The site on this target, a RimJ/RimL-family protein N-acetyltransferase from Paracoccaceae, poses a mixed chemical problem. Aromatic side chains lie alongside acidic ones and glycine-rich loops with accessible backbone, so a binder has to cover greasy surface without stranding polar groups that would otherwise bond to water. All structures and binding effects described here are computed, not measured.

Target sequence: MNRLTLDIPVVETERLVLRGARESDFEAYLAFDASERSRWVGGPNDRWTSWRKFLSTLGHWALHGYGLWTVELKASGAVAGRVGFNNHDGWLEPEIGWSIFDGFEGLGIAREAAEAALAYGARHFGIDGPISYIHPDNTRSAALAERLGARREREVEFFDAPCVVWRHPRRAEAAA

Starting minibinder sequence: MSFGLTPAEREELKRIIRRLKRRFGSERFREYLRAVRNSRGREEREALRRELGLSEEEFRLLSSIAWILAMFY

Every change is made in the binder. Each mutant is compared with the parent sequence, meaning the best design up to that point.

## Mutant 1: p.Phe3Met

Phe3, in the binder's N-terminal loop, rests against target Asp89, Gly90, Trp91, Phe158 and Phe159. With methionine here, predicted binding is unchanged, and the parent sequence stays. Met3 keeps target Gly90, Trp91 and Phe158 but gives up the other two, while binder Ile17 and Leu69 pick up contacts with target Phe159 and Phe158, respectively. A flexible hydrophobic side chain can apparently stand in for the ring.

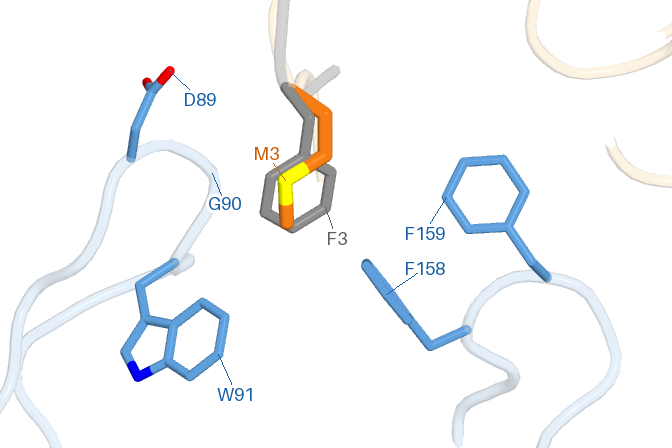
p.Phe3Met beside target Gly90, Trp91, Phe158 and Phe159, with the old side chain gray, the new one orange and target residues blue. The close-ups each come from a single predicted structure, whose polar contacts are dashed; the text counts only contacts that most of the models share.

## Mutant 2: p.Lys14Arg + p.Val36Ile + p.Phe72Ile

Binder Lys14 (helix 1) lies against target Phe159, Val36 (helix 2) has no steady partner, and Phe72 (helix 4) meets target Trp91 and Phe158. The combination is predicted to be severely damaging and is dropped. No reliable bound arrangement emerges, so there are no new contacts to read. Losing the flat ring at 72 is a plausible cause, but it is not isolated.

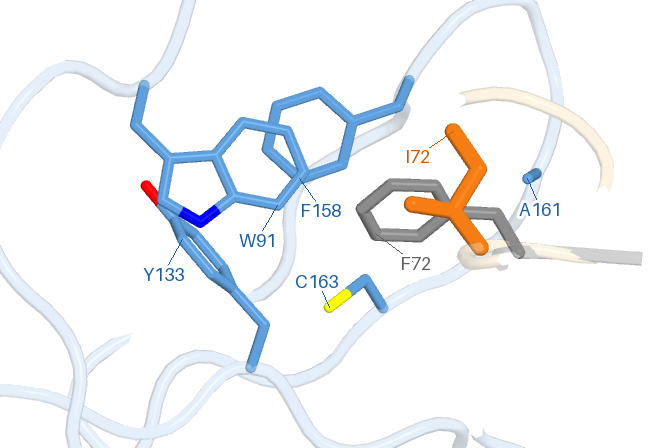
p.Phe72Ile with target Trp91, Tyr133, Phe158, Ala161 and Cys163.

## Mutant 3: p.Phe3Asp + p.Arg10Asn + p.Arg34Gln + p.Leu69Val

Binder Phe3, Arg10 (helix 1) and Leu69 (helix 4) all touch target Phe159, and Arg34 (helix 2) hydrogen-bonds to the backbone of target Gly43. Predicted binding is greatly reduced, so none of these changes is kept. The complex cannot be modelled with confidence. A carboxylate at 3 would probably suit neither the target's aromatic rings nor its Asp89, though any of the four changes may contribute.

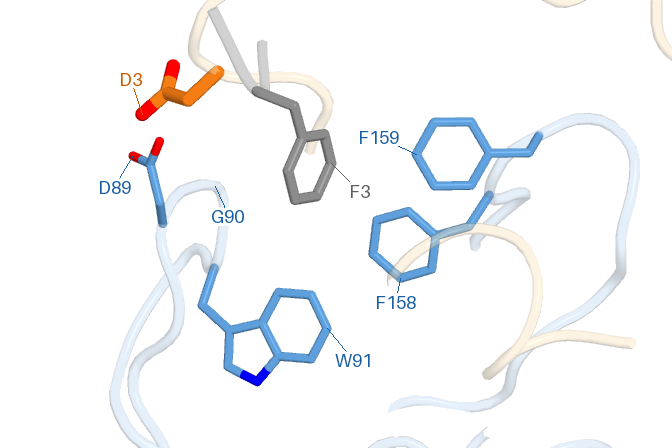
p.Phe3Asp with target Asp89, Gly90, Trp91, Phe158 and Phe159.

## Mutant 4: p.Arg10Glu

Binder Arg10 leans on target Phe159. Reversing its charge is predicted to be neutral, leaving the parent sequence in place. Glu10 touches the same ring, which suggests that the contact depends on the side chain's methylene groups more than on its charged tip.

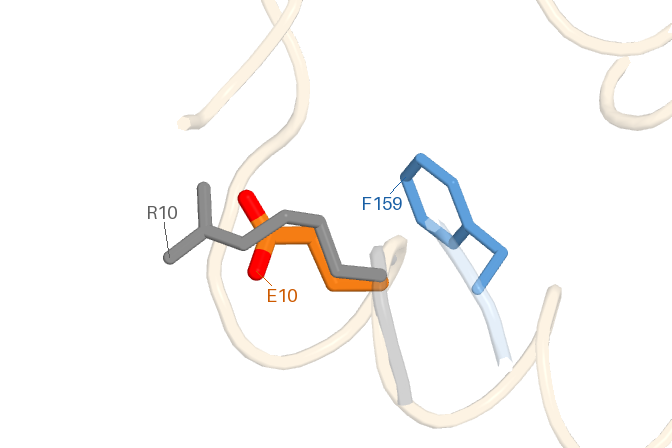
p.Arg10Glu next to target Phe159.

## Mutant 5: p.Met1Tyr + p.Arg18Lys + p.Ile68Trp

Binder Met1 covers target Gly90, Trp91, Leu92 and Phe158. Arg18 (helix 1) forms a salt bridge with target Asp160, and Ile68 (helix 4) grazes target Trp91. These changes are predicted to be tolerated, but bring no gain and are not adopted.

Tyr1 keeps the same partners, and Trp68 lies against target His88 and Trp91. Lys18 touches target Asp160 without the salt bridge, and binder Lys14 leaves target Phe159. Gains and losses may cancel, or each may be small.

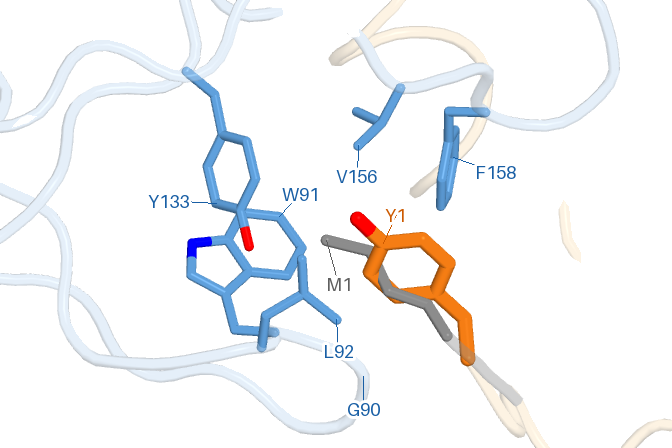
p.Met1Tyr with target Gly90, Trp91, Leu92 and Phe158.

## Mutant 6: p.Met71Arg

Met71, in the binder's helix 4, sits against target Trp91. Arginine is predicted to improve binding, and this mutant becomes the parent sequence.

Arg71 keeps that contact, adds target Val41 and forms a salt bridge with target Glu95. Binder Phe72 also gains target Tyr133. Arginine probably suits the spot because its long stem preserves the nonpolar packing while its guanidinium reaches a carboxylate that methionine cannot pair with.

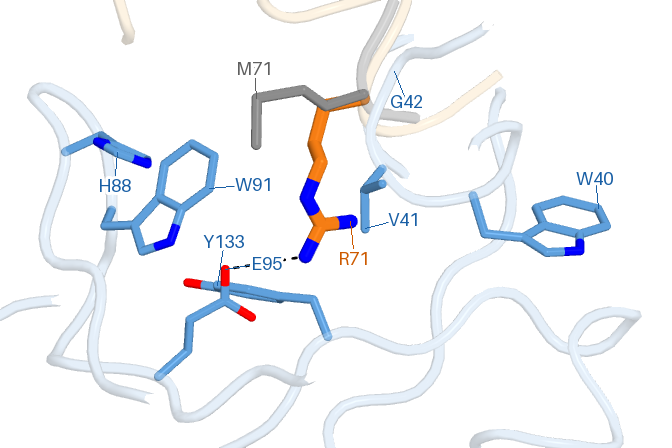
p.Met71Arg with target Val41, Trp91, Glu95 and Tyr133.

## Mutant 7: p.Ser2Gly + p.Leu13Ala + p.Arg37Met + p.Arg40His

Binder Ser2 has no lasting contact, and Leu13 (helix 1) touches target Phe159. Arg37 (helix 2) hydrogen-bonds to target Asn45 and the backbone of Gly42 and Pro44, and rests on target Thr49. Arg40, in the following loop, pairs with target Asp46 and lies on Trp48. The set is predicted to be beneficial, and all four changes are carried forward.

Gly2 skims target Asp89, and Ala13 still reaches target Phe159. Met37 retains only target Thr49, while His40 hydrogen-bonds to target Asp46 and stays on Trp48. New hydrogen bonds join the binder's Gly4 backbone to target Asp89 and binder Asn38 to the target's Pro44 backbone, although the salt bridge from binder Glu27 to target Arg39 goes. Neighbours may be settling into a better fit, but no single change can be credited.

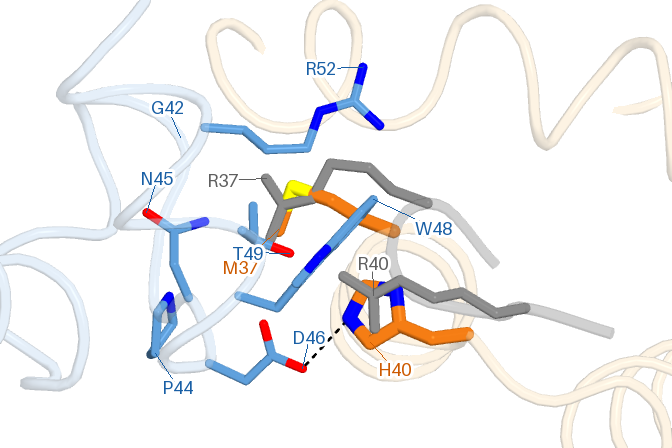
p.Arg37Met + p.Arg40His with target Gly42, Pro44, Asn45, Asp46, Trp48 and Thr49.

## Mutant 8: p.Glu57Ser

Glu57, in the binder's helix 4, makes no steady contact with the target. Serine is predicted to be harmless but no better, so the parent sequence stands. Ser57 finds no partner either, consistent with a position outside the interface.

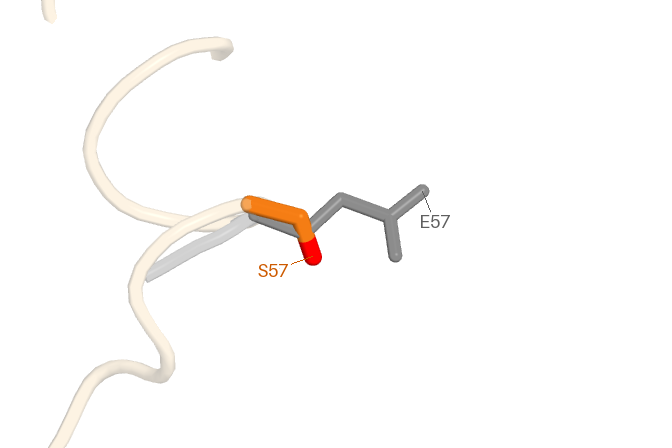
p.Glu57Ser, with no target residue near enough to be drawn.

## Mutant 9: p.Ala70His

Binder Ala70 (helix 4) sets its methyl group against target Gly42. Histidine is predicted to impair binding sharply and is rejected.

His70 touches target Gly43 and hydrogen-bonds to its backbone, but binder Arg34 loses its own contact with that glycine and its hydrogen bonds to the backbone of target Arg39 and Gly43. The larger ring seems to displace the arginine, so the new bond costs more than it returns.

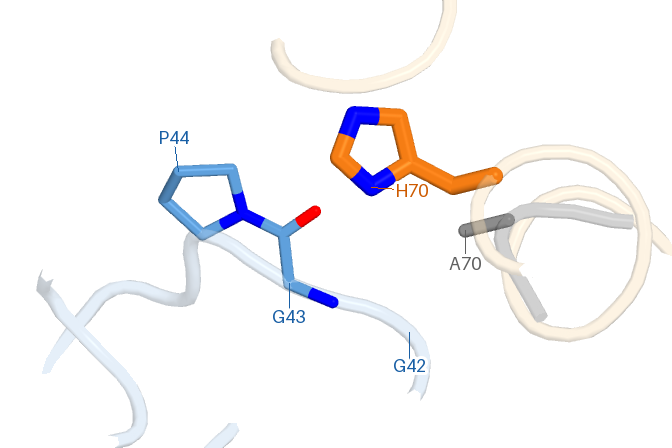
p.Ala70His beside target Gly42, Gly43 and Pro44.

## Mutant 10: p.Phe3His

In the current parent sequence, Phe3 lies against target Gly90, Trp91, Phe158 and Phe159, and its backbone hydrogen-bonds to target Asp89. Predicted binding is reduced with histidine, so phenylalanine stays.

His3 only brushes target Asp89, Gly90 and Trp91, and the bond from binder Gly4 to target Asp89 disappears. Since methionine was accepted in an earlier background, hydrophobicity probably matters more here than having a ring.

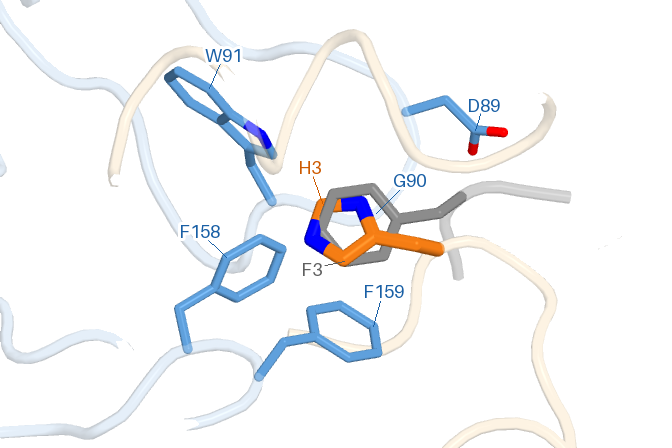
p.Phe3His with target Asp89, Gly90, Trp91, Phe158 and Phe159.

## Mutant 11: p.Leu5Ser + p.Ile17Thr + p.Ile68Leu + p.Arg71Trp

Binder Leu5 (N-terminal loop) and Ile17 (helix 1) flank target Phe159, and Ile68 meets target Trp91. Arg71 touches target Val41, pairs with Glu95 and hydrogen-bonds to the Tyr133 backbone. Together the changes are predicted to be highly deleterious, and they are discarded.

Ser5 loses steady contact, Thr17 scarcely reaches target Phe159, and Leu68 stays on target Trp91. Trp71 lies against target Val41 and Trp91 but makes neither of arginine's polar links. Thinner cover over target Phe159 and the missing salt bridge are both likely costs, and they cannot be separated here.

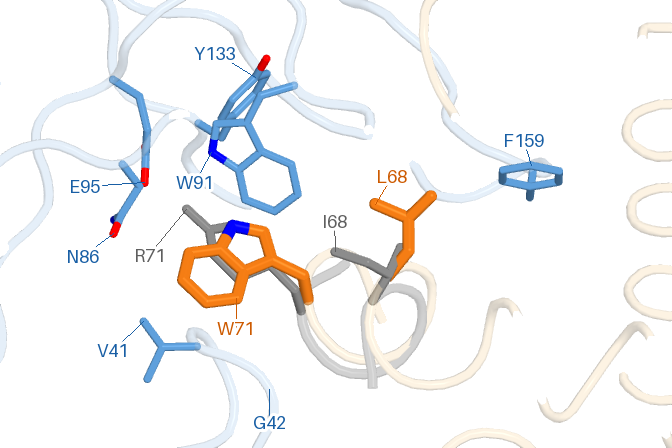
p.Ile68Leu + p.Arg71Trp with target Val41, Trp91, Glu95, Tyr133 and Phe159.

## Mutant 12: p.Tyr73Arg

The binder's C-terminal Tyr73 hydrogen-bonds to the backbone of target Phe159 and Ala161 and rests on Ala161. Arginine is predicted to be very harmful, and the parent sequence is retained.

Arg73 still touches target Ala161 and bonds to the Phe159 backbone, and its own backbone bonds to target Arg39. However, the hydrogen bond to target Ala161 is gone, binder Lys14 leaves target Phe159 and Asp160, and binder Gly4 releases target Asp89. The rigid phenol may hold this region in register in a way that a flexible cation cannot.

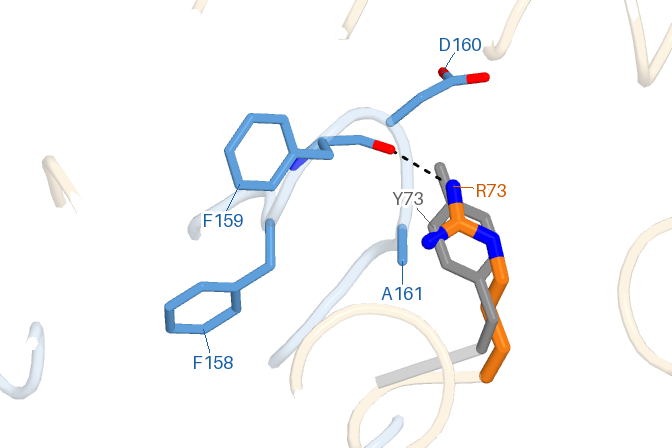
p.Tyr73Arg with target Phe158, Phe159, Asp160 and Ala161.

## Mutant 13: p.Arg10Gln + p.Glu57Ser + p.Trp67Ser

Binder Arg10 touches target Phe159, Glu57 has no partner, and Trp67 (helix 4) makes only glancing contact with target His88. This trio is predicted to be advantageous and forms the new parent sequence.

Gln10 stays on target Phe159, and neither serine has a steady contact, so the contacts do not explain the gain. Since p.Glu57Ser alone was neutral, the other two changes or the combination are more likely responsible.

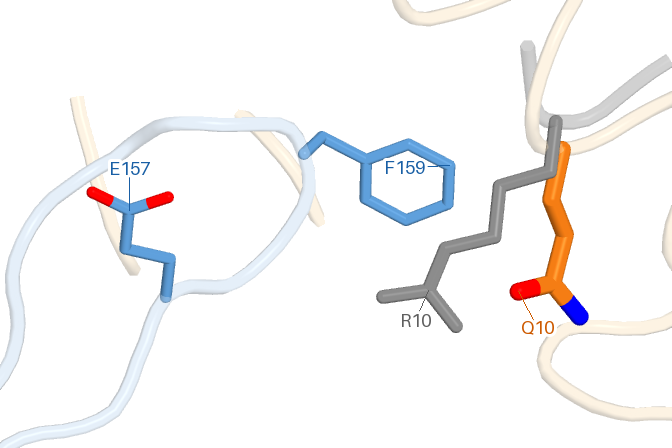
p.Arg10Gln with target Glu157 and Phe159.

## Mutant 14: p.Phe72Tyr

Binder Phe72 nestles among target Trp91, Tyr133, Phe158 and Cys163. Adding a hydroxyl is predicted to be damaging, and the change is not kept.

Tyr72 hydrogen-bonds to target Trp91 and retains Phe158 and Cys163, but loses Tyr133. Binder Ile68 leaves target Trp91, while Arg71 moves onto it and gives up target Val41 and the Tyr133 backbone. Accommodating the hydroxyl in this mostly nonpolar pocket appears to shift both the ring and its neighbours.

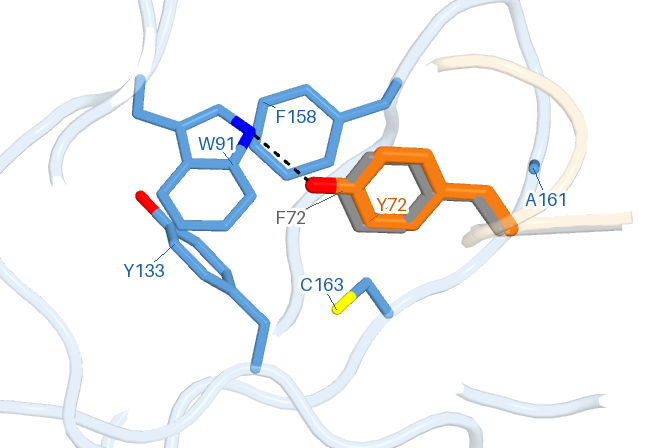
p.Phe72Tyr with target Trp91, Tyr133, Phe158 and Cys163.

## Mutant 15: p.Phe3Arg + p.Arg18Ile + p.Asn38Phe + p.Ala70Gly

Binder Phe3 covers the target's aromatic patch, Arg18 pairs with target Asp160, and Ala70 meets target Gly42. Asn38 (helix 2) hydrogen-bonds to target Thr49 and the backbone of Pro44 and Asp46. Predicted binding is drastically reduced, and the parent sequence holds.

Arg3 touches only target Asp89, and Gly70 hardly reaches the target. Ile18 touches target Asp160 and Phe38 touches target Asn45 and Asp46, but neither side chain can hydrogen-bond. New salt bridges from binder Lys14 to target Glu157 and binder Lys21 to target Asp160 do not compensate. The chemistry looks mismatched at several positions, so the loss cannot be assigned to one.

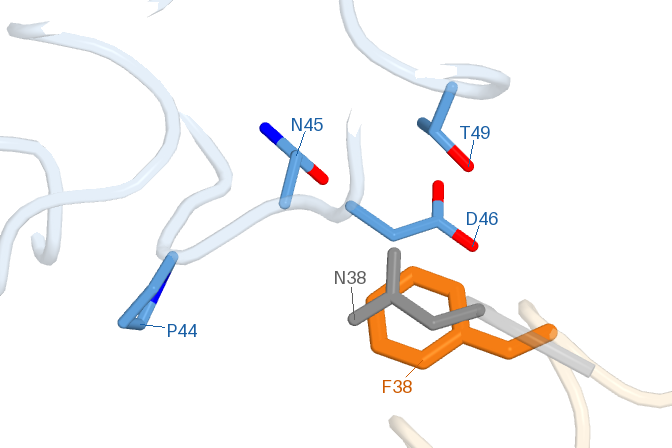
p.Asn38Phe with target Pro44, Asn45, Asp46 and Thr49.

## What this target asks of a binder

The best design overall is mutant 13, which also carries the changes from mutants 6 and 7. Its interface is modelled with confidence, and its predicted binding is greatly improved over the start.

Final sequence: MGFGLTPAEQEEAKRIIRRLKRRFGSERFREYLRAVMNSHGREEREALRRELGLSESEFRLLSSIASILARFY

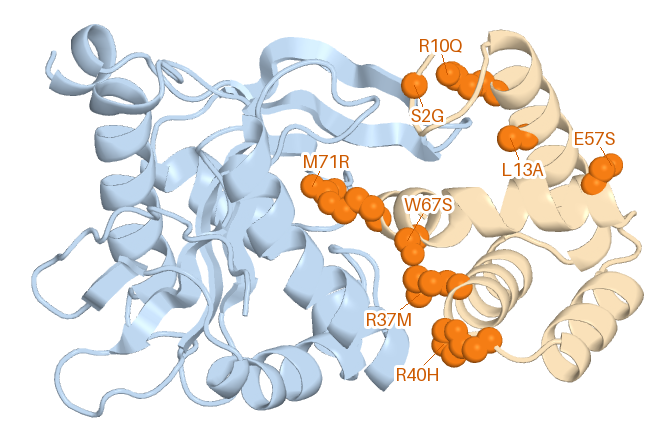
The whole final complex, with the target pale blue, the binder pale orange and side chains that differ from the start as orange spheres.

The predictions favor hydrophobic cover for the target's aromatic patch: a large nonpolar residue at binder position 3, phenylalanine at 72, and Leu5, Ile17, Ile65 and Leu69 around target Phe159. Those last four are supported by contacts, without single-change tests. Binder position 10 accepts long side chains of differing charge, and position 57 appears free to vary.

They also favor well-placed polar groups, most clearly binder Arg71 reaching target Glu95 and binder Tyr73 bonding to the backbone of target Phe159 and Ala161. In the final model, binder Arg18 pairs with target Asp160, while binder Arg34, Asn38 and His40 hold the target's stretch from Arg39 to Thr49. A small alanine at binder position 70 appears to leave Arg34 the room it needs.

The predictions argue against polar side chains at binder position 3, a hydroxyl at 72, bulk at 70 and arginine at 73. An added hydrogen bond is no sure gain when making it pushes neighbouring residues off the target.